The target is a DUF306 domain-containing protein from Deinococcus.

Target sequence: MRPLLTLLLVLCTAWTGGLAQSPGQVPAQPPAPPFTHPIEPGQVWTLNAVTAEGETFQTTLHLGPQPPQGTPATYRADRGVLLLDQQHGSLIALDLADAQDGGLALACAYVGPLDARVFEGVLAAAPLKDLPPLLEAALAVFEVASTPETRAEASAELRLGHCRLTLQPQVR

Starting nanobody, numbered sequentially like the target: QVQLQESGGGLVQAGGSLRLSCVASGRTVSNDAMVWFRQAPGKERKFVAAIRYSVTLYAESVKGRFTISRDNAKNTVHLQMNSLKPEDTAVYYCHSRNRALNLDYWGKGTQVTVSS

All structures and outcomes here are computed predictions, with no assay behind them.

The first step makes I51->L in the binder's CDR2, and predicted affinity goes down. Both side chains only graze target W15, so the contacts do not explain the loss. I51 stays.

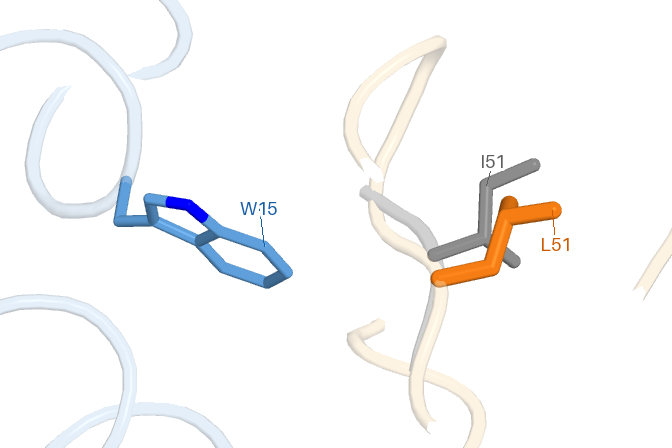
I51->L beside target W15, with the old side chain gray, the new one orange and target residues blue. Only one of the repeated predictions is pictured each time, with dashes for its possible hydrogen bonds; the description keeps to bonds found in a majority of the models.

The next step pairs Y53->S in CDR2 with D104->E in CDR3. The modelled variant seems to bind far less strongly than the running best. The longer E104 gains a hydrogen bond to target S146, but S53 gives up the tyrosine's light touch on target G18 and L19. Binder R52 and R97 also lose hydrogen bonds to the backbone of target W15 and E143, respectively. Neither mutation is kept.

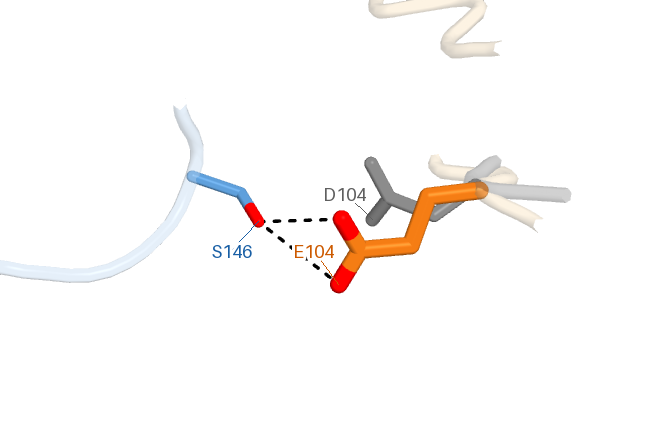
D104->E with target S146.

What V55->K and T56->E, both in CDR2, do to predicted binding is strengthen it. K55 packs against target W15 as valine did and adds a salt bridge to target E136, while position 56 still only brushes that tryptophan. Binder F37, E44 and A59 pick up contacts with target T150, E153 and E157, respectively. The new charge pair plausibly helps, though this step cannot separate the mutations. Both are carried forward.

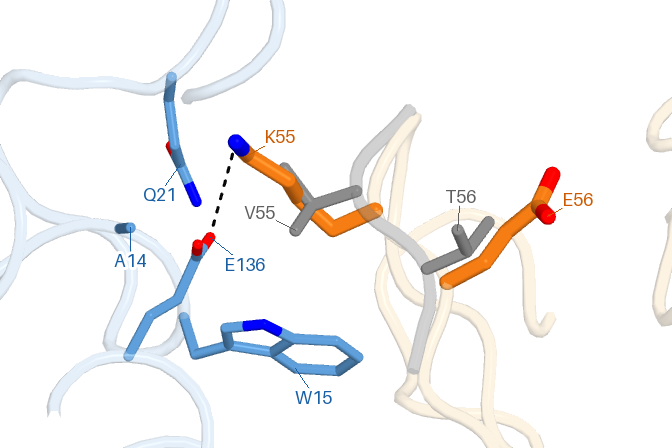
V55->K and T56->E with target A14, W15, Q21 and E136.

With R52->L and K55->L in CDR2, the binder is predicted to underperform the running best by a wide margin. It can no longer be placed reliably on the target. Leucines can supply neither R52's hydrogen bond to the backbone of target W15 nor K55's salt bridge to target E136, and either loss may contribute. Both are discarded.

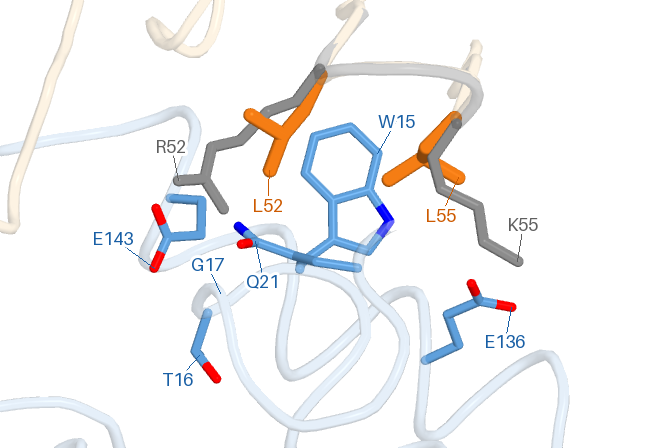
R52->L and K55->L laid onto the earlier pose, with target W15, E136 and E143.

Predicted affinity for the L57->R variant, also in CDR2, goes down sharply. L57 lies against target W15, A137 and L158, and with arginine no dependable pose emerges. This nonpolar patch probably accommodates a long, charged side chain poorly, so L57 stays.

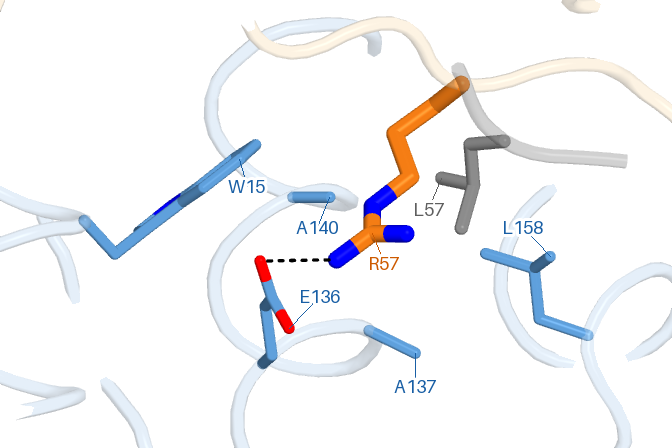
L57->R with target W15, A137, A140 and L158.

The K55->I variant seems, as modelled, to bind much less strongly than the running best. Isoleucine preserves the packing on target W15 but cannot pair with target E136, and the binder's framework loses some contacts along the target's T150–E157 helix. Because this mutation comes alone, it suggests that lysine offers something here that nonpolar packing does not. K55 is retained.

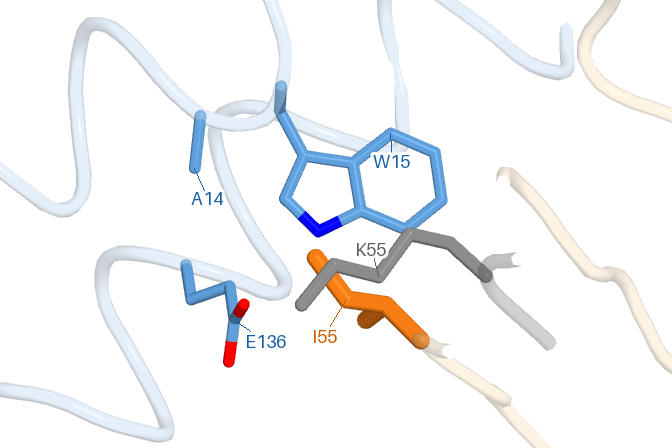
K55->I with target A14, W15 and E136.

What Y53->R does to predicted binding is leave it about as is. In the running best, Y53 packs against and hydrogen bonds to target Q21. Arginine instead hydrogen bonds to target S22 and the backbone of target G18. One set of polar contacts apparently substitutes for another, and the mutation is not adopted.

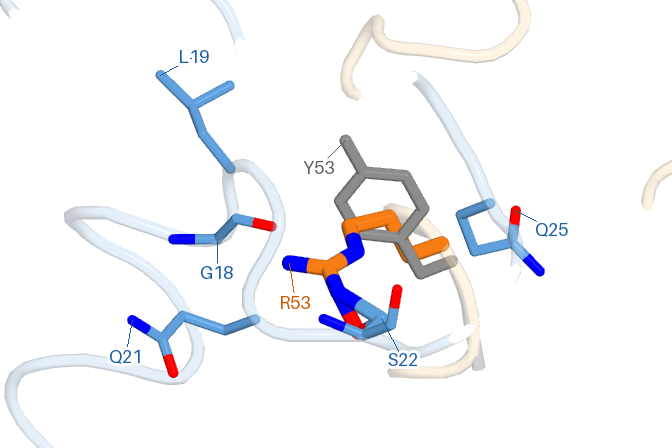
Y53->R with target G18, Q21 and S22.

With R97->Y in CDR3, the binder is predicted to outperform the running best. Arginine hydrogen bonds to the backbone of target F142 and E143 and packs on target V144 through S146. Tyrosine forgoes those bonds and lies along target E143 through S146, where a helix gives way to a loop. Binder A33 now meets target V144, and binder R45 forms a salt bridge with target E153. A broad, rigid ring appears to suit this stretch, and Y97 is carried forward.

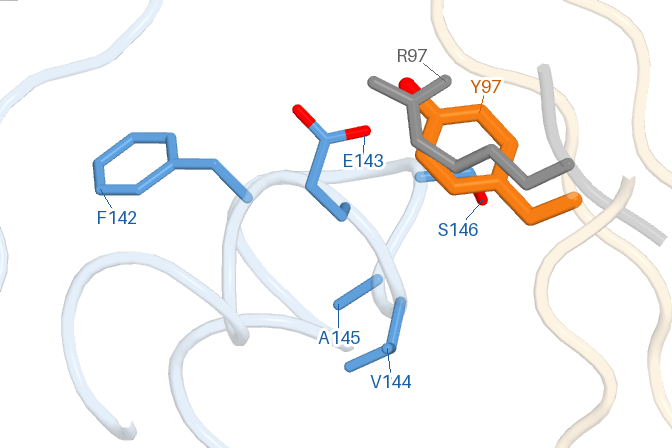
R97->Y with target F142 through S146.

For the variant combining Y53->R and K55->L, predicted affinity goes down. Position 53 has no persistent contact with either side chain. K55, which by now packs on target W15 without a steady salt bridge, gives way to a leucine on target A140, and binder R52 also leaves the tryptophan. Since Y53->R alone was neutral earlier, the leucine is the likelier cause. Neither is kept.

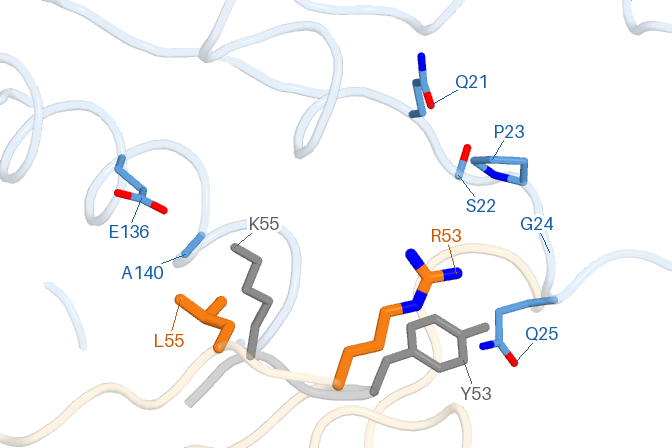
K55->L and Y53->R with target Q21, Q25, E136 and A140.

In CDR2, Y53->H with S54->T gives a variant that seems, by prediction, to bind about as strongly as the running best. H53 just reaches target G18, and position 54 has no stable contact before or after. Both positions appear peripheral in this pose, and the running best is unchanged.

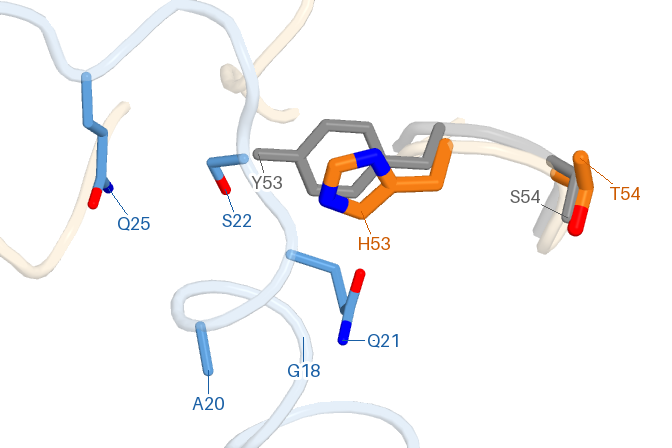
Y53->H and S54->T with target G18, Q21 and S22.

What Y97->D and D104->P in CDR3 do to predicted binding is weaken it greatly. D97 hydrogen bonds to target S146 but no longer covers target E143 and V144, and P104 loses the aspartate's contact with target S146. Binder V35 also comes away from target V144. The new hydrogen bonds seem a poor exchange for the lost packing, although the proline may share the blame. Both are dropped.

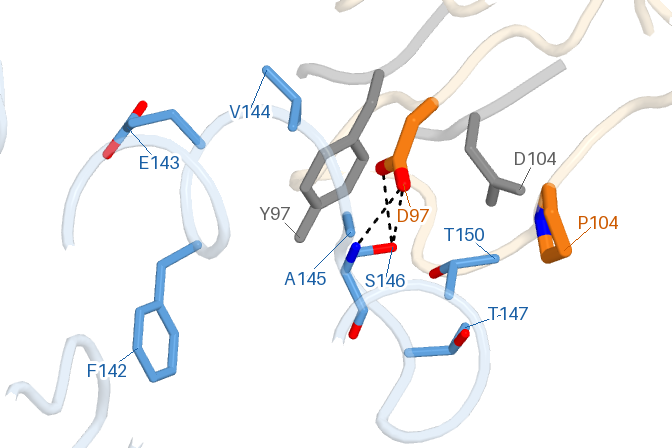
Y97->D and D104->P with target E143 through S146.

With S54->G and L57->F, the binder is expected to underperform the running best. Position 54 stays clear of the target. F57 rests on target A140 in place of leucine's partners, target A137 and L158, and binder K55 loses target W15. The ring may fit this patch less well than leucine, or glycine may loosen CDR2. Neither is adopted.

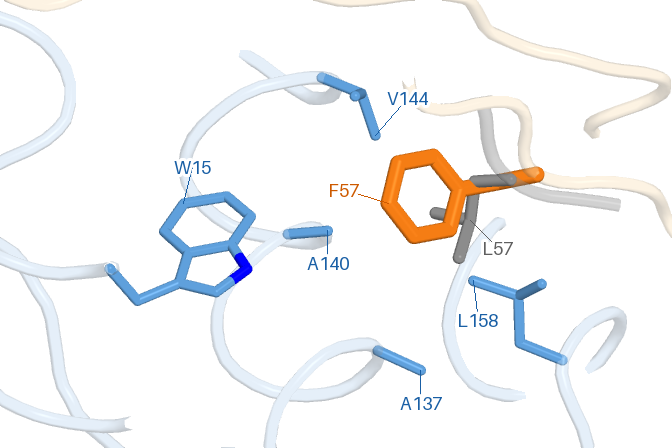
L57->F with target W15, A137, A140 and L158.

Predicted affinity for the double reversion K55->V and Y97->R goes down steeply, and the variant has no trustworthy pose. It removes the lysine on target W15 and the ring along target E143 through S146, so the loss agrees with the earlier single mutations at these positions. K55 and Y97 remain.

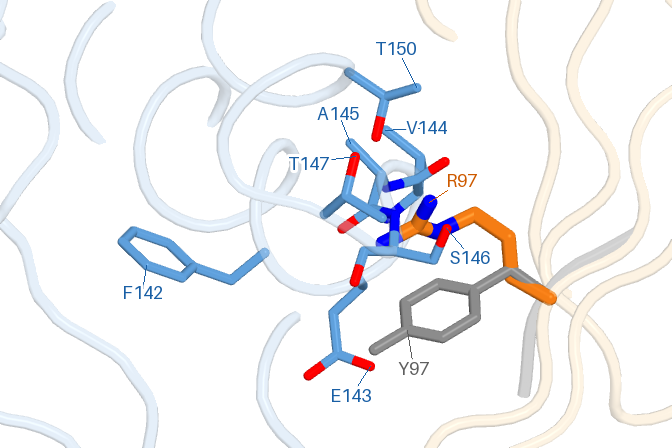
Y97->R laid onto the earlier pose, with target F142 through S146.

The variant with K55->Q and Y97->D seems in the model to bind less strongly than the running best. Q55 leaves target W15 and only skims target A140. D97 again hydrogen bonds to target S146 while uncovering target E143 and V144, and binder V35 again loses target V144. The recurrence suggests that aspartate is too small for this surface, though it is never tested alone. Both mutations are set aside.

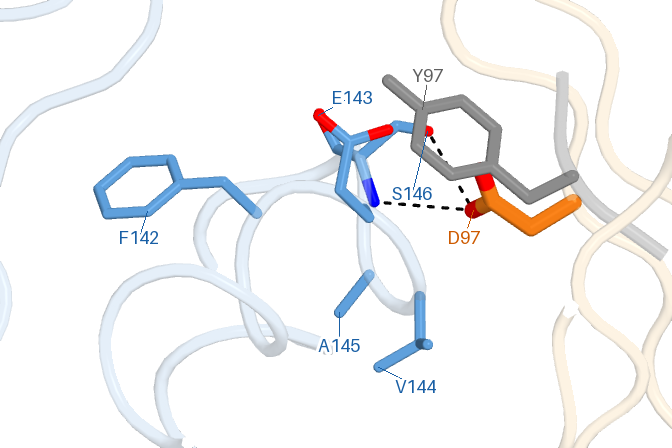
Y97->D with target E143 through S146.

What R52->W in CDR2 and A100->S in CDR3 do to predicted binding is strengthen it. R52 packs on target W15 and forms a salt bridge with target E143, whereas W52 spreads over target A140, E143 and V144. Binder K55 loses target W15 and binder L57 loses target A137. Position 100 makes no lasting contact either way, so the indole's cover of the helix is the likelier source of the gain, though it is not isolated. Both are carried forward.

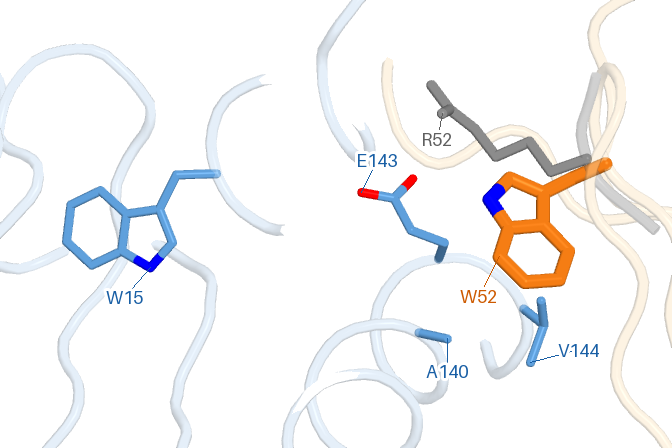
R52->W with target W15, A140, E143 and V144.

With A33->E in CDR1 and Y97->W in CDR3, the binder is predicted to fall far short of the running best. No convincing pose is found. A33 and Y97 both press on target V144, so a carboxylate against that valine, an oversized ring, or both could disrupt the fit. Neither is kept.

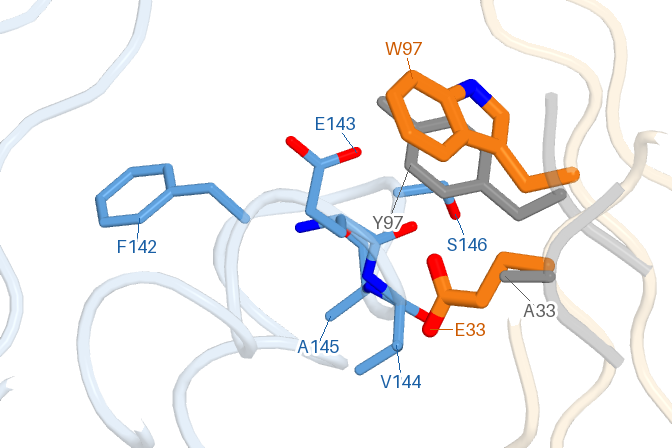
Y97->W and A33->E laid onto the earlier pose, with target E143 through S146.

For Y53->E with A59->Y, both in CDR2, predicted affinity goes down markedly. E53 loses the contact that Y53 now makes with target Q25. Y59 adds a hydrogen bond to target E157, but neighbouring binder E60 loses its backbone-to-backbone bond with that residue and its packing on target R159. The bulkier side chain may push the two backbones apart, although E53 could also contribute. Both are discarded.

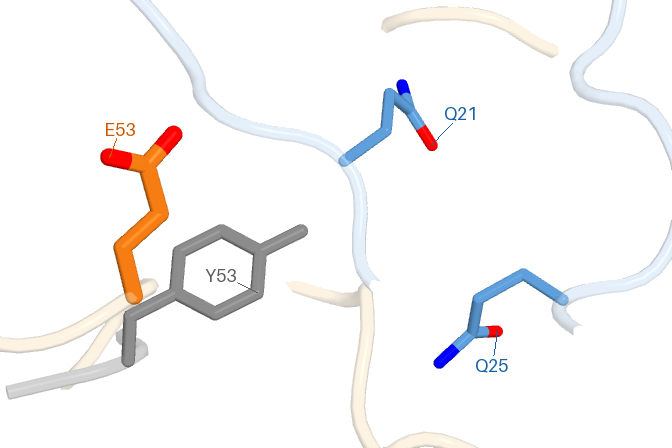
Y53->E with target Q21 and Q25.

The best design overall carries R52->W, V55->K, T56->E, R97->Y and A100->S. It has a confidently modelled interface and is predicted to bind far better than the starting nanobody.

Final sequence: QVQLQESGGGLVQAGGSLRLSCVASGRTVSNDAMVWFRQAPGKERKFVAAIWYSKELYAESVKGRFTISRDNAKNTVHLQMNSLKPEDTAVYYCHSYNRSLNLDYWGKGTQVTVSS

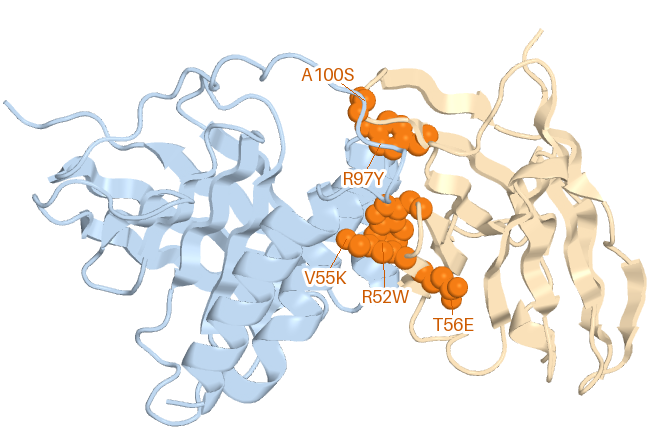
The final complex, with the target pale blue, the binder pale orange and the side chains that differ from the start as orange spheres.

The predictions favor a binder that covers target A140 through S146, centred on V144. Aromatic W52 and Y97 supply the broad surfaces, small nonpolar A33, V35 and A50 gather around that valine, binder R99 pairs with target E143, and binder D104 hydrogen bonds to target S146. Along the target's next helix, the favored design sets F37 and W106 on target T150, a positive R45 against target E153, F47 on target A154 and E157, and aliphatic L57 on target L158. Binder A59 stays small beside the backbone bond from binder E60 to target E157.

Lysine is favored at binder position 55, although it has no steady contact in the final model, and positions 53 and 54 tolerate some substitutions. The predictions argue against arginine at 57, nonpolar replacements at 55 and, on evidence from paired mutations only, aspartate at 97, bulk at 57 or 59, and crowding target V144 with glutamate at 33 plus tryptophan at 97. An extra hydrogen bond is no reliable guide to predicted improvement when it comes at the cost of existing contacts.